Edits to a minibinder against archaeal elongation factor 1-beta

The target is elongation factor 1-beta from Archaea, a nucleotide exchange factor in protein synthesis. Its site spans exposed strands, their flanking loops and an acidic helix.

Target sequence: MGIAAVKIKIMPTSPEVDLERIEETAKELVESMGGKNCNFEEEPIAFGLKAIIAFFAWPEELELEDLEDSLNSIEDVSSIQVIDMRRALG

Starting binder, 87 residues: SEIERFIRRVDRLKRRAERVQKPRLRNFIMRTLRKIKRFLENLSEDALEEPKKDVRAALKYLEEILDNYERFERRRRRRRRRRRRNQ

Folding the sequences together gives this model.
């Protein structure tokens, strides 16, 4: 019964896309598939490029592959990358 | 030079992007690479580090997009082959 703290970088297809819509859809997917406490930060990069960083708790016994595929299919998402996955205490 | 290395990196990413089969993703990557290349072509070799840092960050961003696209394509192919053979 272990919980991982997961960070996923989500990269939109354009700096002008509705980031809130992507975040709402991603939150619904994460939480419907077993994640909890999904929150987001937006990270400016350069040349107007932005990334969204999703943070959530995830059961260690579940694989992330199906979630990654679902997130990658969100409209206006260009890339999904798991950037951190650590055992959470608590 | 560092600018010449950046331009070569842009050109390599452009060739990778041409193979992307999702048109909106391909077009986004290509537009961004063209913007970066034009920026580089007007940048002095003795430019400050800040513009070069921006170029590095943008190229890394696009490279990560391509790496992830290719990873998801390989993962989908492996999953299909397994299903056909075993189930």
């Amino acid at each position: 019964m272990g919980i991982a703290a997961v960070k996923i970088k989500i990269m939109p297809t354009s700096p002008e896309v509705d980031l809130e819509r992507i975040e709402e859809t991603a939150k619904e997917l994460v939480e419907s598939m077993g994640g909890k406490n999904c929150n987001f930060e937006e990270e400016p990069i350069a040349f107007g490029l932005k990334a969204i960083i999703a943070f959530f708790a995830w059961p260690e016994e579940l694989e992330l592959e199906d979630l990654e595929d679902s997130l990658n299919s969100i409209e206006d998402v260009s890339s999904i990358q798991v950037i951190d996955m650590r055992r959470a205490l608590g | 030079s560092e600018i010449e290395r950046f331009i070569r990196r842009v050109d390599r990413l452009k060739r990778r992007a041409e193979r992307v089969q999702k048109p909106r993703l391909r077009n986004f990557i290509m537009r961004t690479l063209r913007k970066i290349k034009r920026f580089l072509e007007n940048l002095s070799e003795d430019a400050l580090e800040e513009p070069k840092k921006d170029v590095r960050a943008a190229l890394k961003y696009l490279e990560e997009i391509l790496d992830n696209y290719e990873r998801f394509e390989r993962r989908r192919r492996r999953r299909r082959r397994r299903r056909r053979r075993n189930q």

Binder helices 2 and 3 cover the target's Met11, Phe47, Leu49 and Ser78 to Gln81, while arginines late in helix 3 face the acidic helix. All structures here are predicted, and the binding labels are computed from their interfaces, not measured. Each mutant is compared with the reference, the best design so far, whose edits it inherits. Edits always refer to the binder.

Predicted affinity for Ala58Val is reduced. In helix 3, alanine touches only target Phe47, whereas valine also reaches Ala46 and Leu49. Binder Thr32 loses target Leu49 and two other contacts lapse, suggesting that the branched side chain crowds a snug spot.

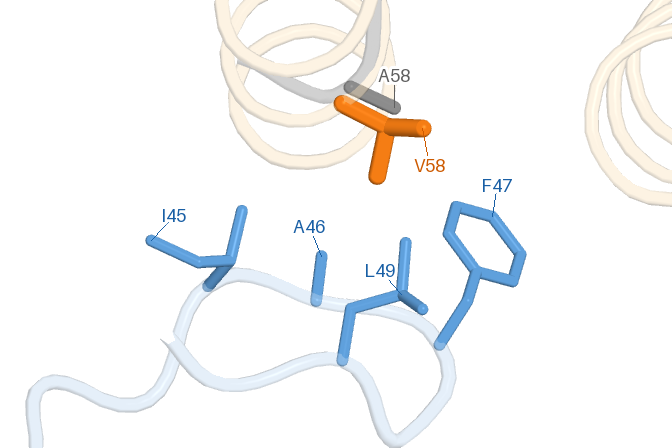
Ala58Val beside target Ala46, Phe47 and Leu49, with the old side chain gray, the new one orange and target residues blue. The close-ups each come from a single predicted structure, whose polar contacts are dashed; the text goes by what most predictions agree on, which may be fewer bonds.

Arg24Ala, Phe28His and Tyr61Trp together give a worse predicted binder. In helix 2, Ala24 forfeits salt bridges to target Glu75 and Asp76, and His28 keeps target Thr13 but loses Ser14 and Leu49. In helix 3, Trp61 still packs broadly but lacks tyrosine's hydrogen bond to the target Lys50 backbone. Any of these losses could matter.

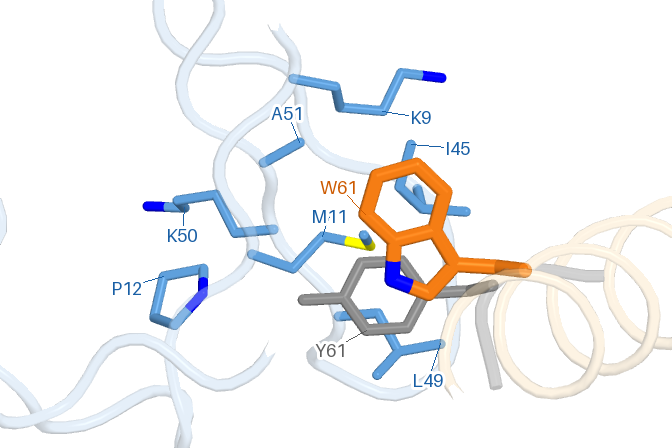
Tyr61Trp among target Lys9, Met11, Ile45, Leu49 and Lys50.

Glu64Tyr seems to hurt modelled binding severely. This helix 3 glutamate forms a salt bridge with target Lys9, while tyrosine lies against Met11 and Gln81. Three polar contacts elsewhere also disappear. The added packing apparently cannot replace the charge pair.

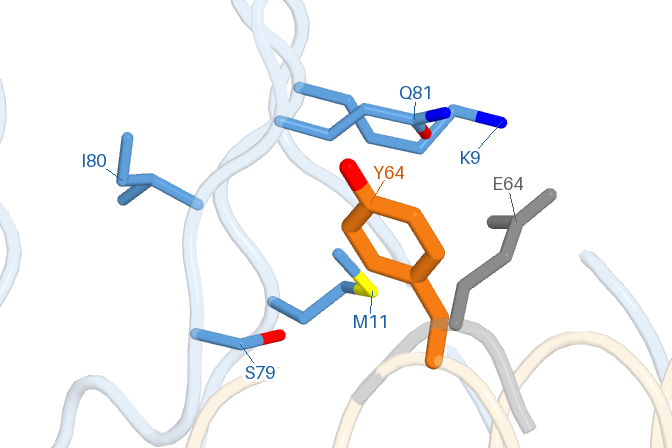
Glu64Tyr near target Lys9, Met11 and Gln81.

Predicted affinity for Leu25Val is improved, and this mutant becomes the reference. Both side chains pack from helix 2 against target Ser78, and binder Arg71 actually loses its bonds to target Glu68 and Ile80. The contacts do not explain the gain, though the shorter side chain may fit better.

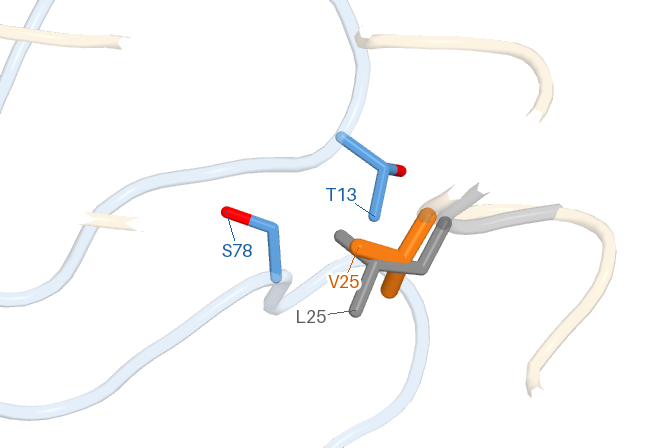
Leu25Val beside target Thr13 and Ser78.

Arg31Tyr brings essentially no change in predicted binding and is not kept. The helix 2 arginine only grazes target Thr13 and tyrosine finds no lasting partner, so the position appears peripheral.

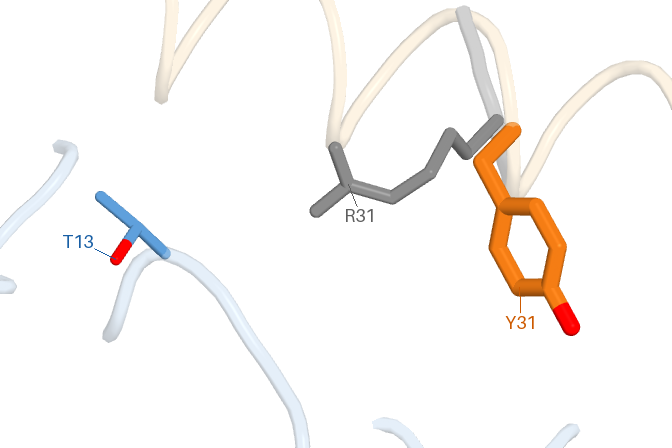
Arg31Tyr near target Thr13.

Phe39Tyr seems neutral for modelled binding and is also set aside. Either ring packs from helix 2 against target Phe47, and the added hydroxyl gains no bond to the target.

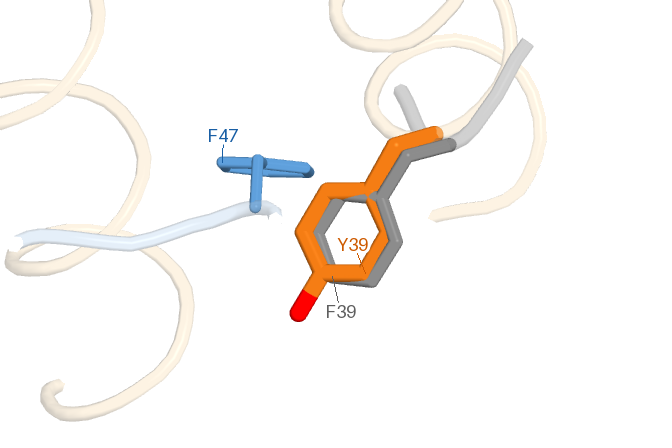
Phe39Tyr beside target Phe47.

Predicted affinity for Lys22Arg with Arg75Tyr and Arg79Pro is badly compromised. Arg22, in a binder loop, gains a salt bridge to target Asp76. However, the two helix 3 arginines had paired with the acidic patch of target Glu65, Glu68 and Asp69, and neither replacement holds any contact. Lost charge pairing is a likely cause, and proline may also disturb the helix.

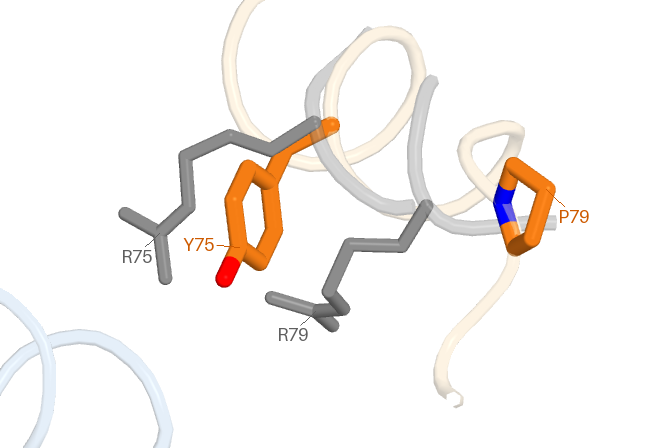
Arg75Tyr and Arg79Pro, with the old binder laid onto the new pose and no target residue close enough to draw.

Arg31Gln, Tyr61Phe and Phe72Leu make a far worse predicted binder. Gln31 has no stable contact. Phe61 retains tyrosine's packing but, lacking the hydroxyl, loses the bond to the target Lys50 backbone. Leu72, in helix 3, only brushes target Asn72, against which phenylalanine packed. The latter two edits are plausible causes, but neither is isolated.

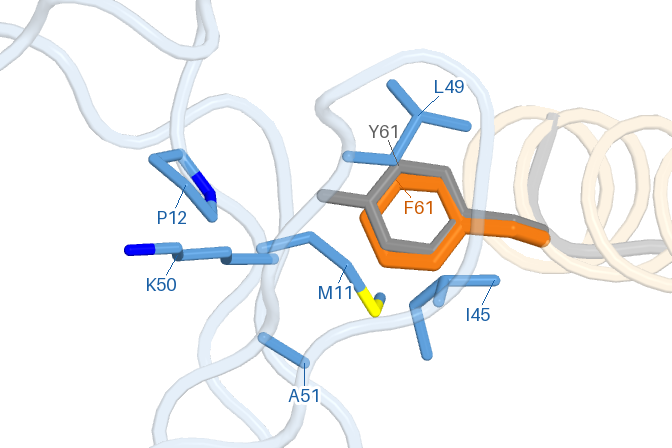
Tyr61Phe among target Met11, Ile45, Leu49, Lys50 and Ala51.

Glu64Ile seems to hurt modelled binding greatly. Like tyrosine, isoleucine trades the salt bridge with target Lys9 for packing on Met11 and Gln81. Two differently shaped uncharged residues thus fare alike, which points to the charge as the important feature.

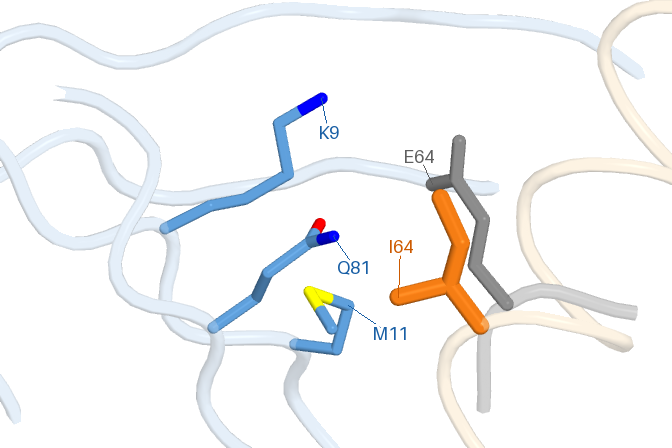
Glu64Ile near target Lys9, Met11 and Gln81.

Predicted affinity for Ala57Leu with Glu64Tyr and Asn68Phe falls steeply. All three enlarge helix 3 side chains. Previously Ala57 skimmed target Ile45, Glu64 paired with target Lys9, and Asn68 bonded to target Ser79 and lay against Gln81. The mutant cannot be placed reliably, so its contacts are unknown. Glu64Tyr is damaging alone, leaving the other edits' effects unresolved.

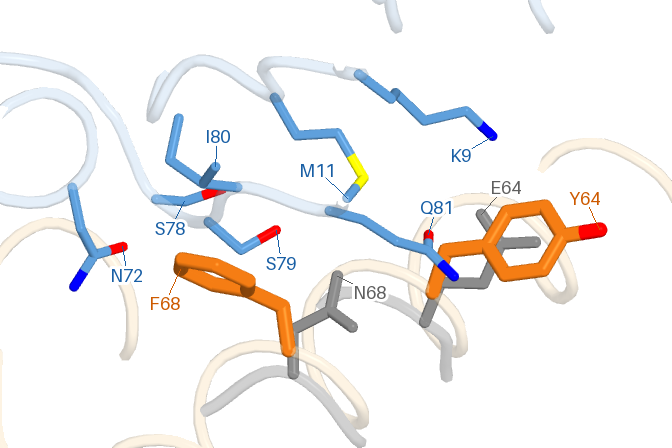
Asn68Phe and Glu64Tyr, with the mutant laid onto the earlier design's pose, near target Lys9, Met11, Ser79 and Gln81.

Arg75Tyr alone yields a much worse predicted binder. Tyrosine packs against and hydrogen-bonds to target Glu65, but arginine formed salt bridges with Glu65, Glu68 and Asp69. A neutral ring seems a poor match for clustered carboxylates, and this edit could account for much of the earlier triple mutant's decline.

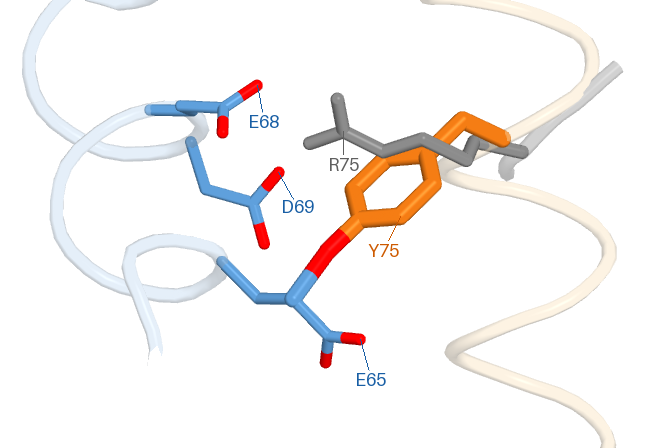
Arg75Tyr facing target Glu65, Glu68 and Asp69.

Asn68Gly seems to help modelled binding and is carried forward. Glycine gives up asparagine's hydrogen bond to target Ser79 and its packing on Gln81. Meanwhile, binder Ile65 gains a backbone hydrogen bond to target Ser79. Removing the side chain may let helix 3 settle against the strand, outweighing glycine's usual cost in a helix.

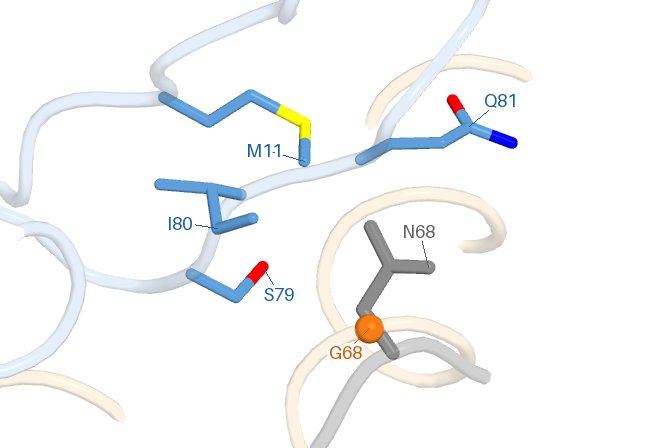
Asn68Gly beside target Ser79, Ile80 and Gln81.

Predicted affinity for Val25His with Val55Met and Glu64Met is heavily compromised. His25 keeps target Ser78 and adds Thr13 and a bond to the Val77 backbone. Met55, in helix 3, packs on target Phe47 as valine did. Met64 touches target Lys9 but cannot form a salt bridge. That loss fits the other position 64 mutants, although the bulkier residues at 25 and 55 may contribute.

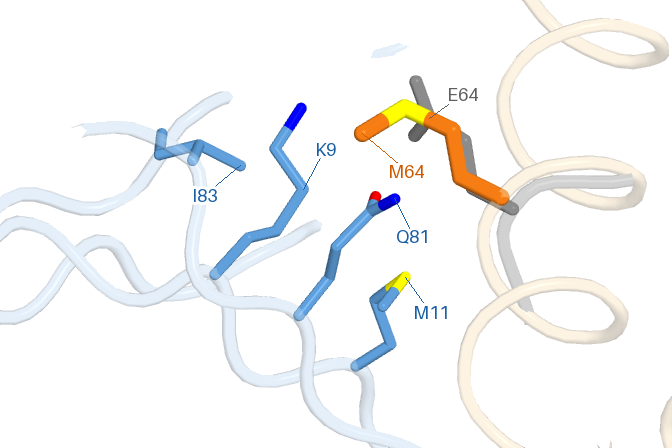
Glu64Met near target Lys9, Met11 and Gln81.

Val25Leu, which restores the starting residue, produces a far worse predicted binder. Leucine still packs on target Ser78, but the backbone bond from binder Ile65 to target Ser79 disappears. The longer side chain may hold the binder off this strand, consistent with the earlier preference for valine.

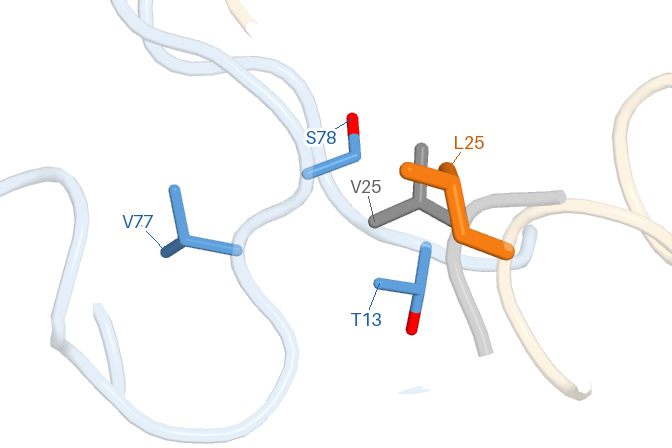
Val25Leu beside target Thr13, Val77 and Ser78.

Phe28Gln with Phe72His and Arg75His seems to hurt modelled binding sharply. Gln28 hydrogen-bonds to target Thr13 and Ser14 but loses Leu49. Neither histidine keeps a stable contact, removing phenylalanine's packing on target Asp69 and Asn72 and arginine's salt bridges to the acidic patch. The new polar bonds apparently do not compensate, but the edits' shares cannot be separated.

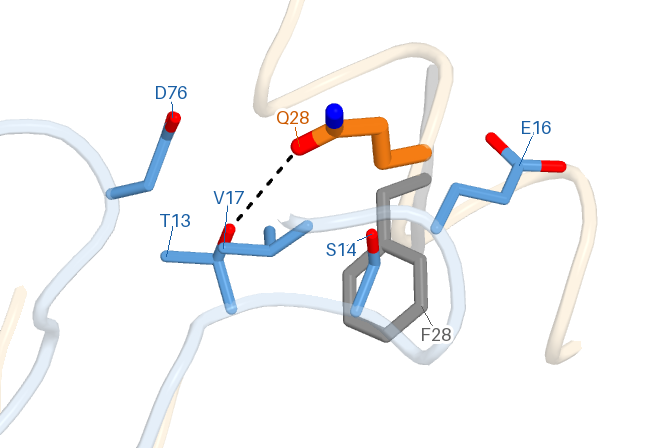
Phe28Gln near target Thr13 and Ser14, with the old binder laid onto the new pose.

Predicted affinity for Ile65Val with Tyr69Arg and Arg76Met is improved, and all three helix 3 edits are kept. Val65 retains target Met11 and the bond to Ser79, and adds packing on Ser78 and Ser79. Where tyrosine made only glancing contact, Arg69 hydrogen-bonds to the backbone of target Asn72 and Ser78 and also makes a backbone bond with Ser79. Met76 packs on target Asp69, where arginine had no stable partner. Binder Lys22 gains target Glu75, while two salt bridges to the acidic helix lapse. The gain belongs to the set as a whole.

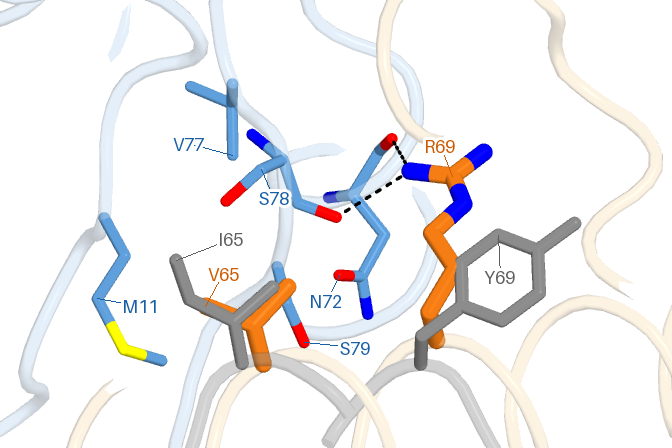
Ile65Val and Tyr69Arg beside target Met11, Asn72, Ser78 and Ser79.

The best design overall carries Leu25Val, Ile65Val, Asn68Gly, Tyr69Arg and Arg76Met. Its predicted binding is far better than that of the start, and its interface is modelled with confidence.

Final sequence: SEIERFIRRVDRLKRRAERVQKPRVRNFIMRTLRKIKRFLENLSEDALEEPKKDVRAALKYLEEVLDGRERFERRMRRRRRRRRRNQ

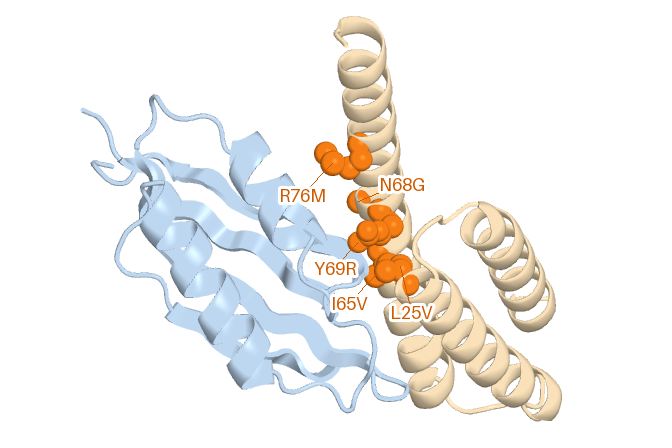
The final complex, with the target pale blue, the binder pale orange and side chains that differ from the start as orange spheres.

Against this target, the predictions favor matched charges: an acid at binder position 64 for target Lys9, and arginine at binder position 75 for the acidic helix. They also favor small side chains at close approaches, namely valine at 25 and glycine at 68 by the target's Ser78 to Gln81 strand, and alanine at 58 by target Phe47. Binder Val65, Arg69 and Met76 are favored as a group. Binder Phe28, Tyr61 and Phe72 supply aromatic packing and Arg24 and Arg79 supply further salt bridges, though these are changed only in combinations. Binder positions 31 and 39 tolerate tyrosine without benefit. The predictions disfavor adding bulk at 25 or 58 and trading the salt bridges at 64 or 75 for uncharged packing.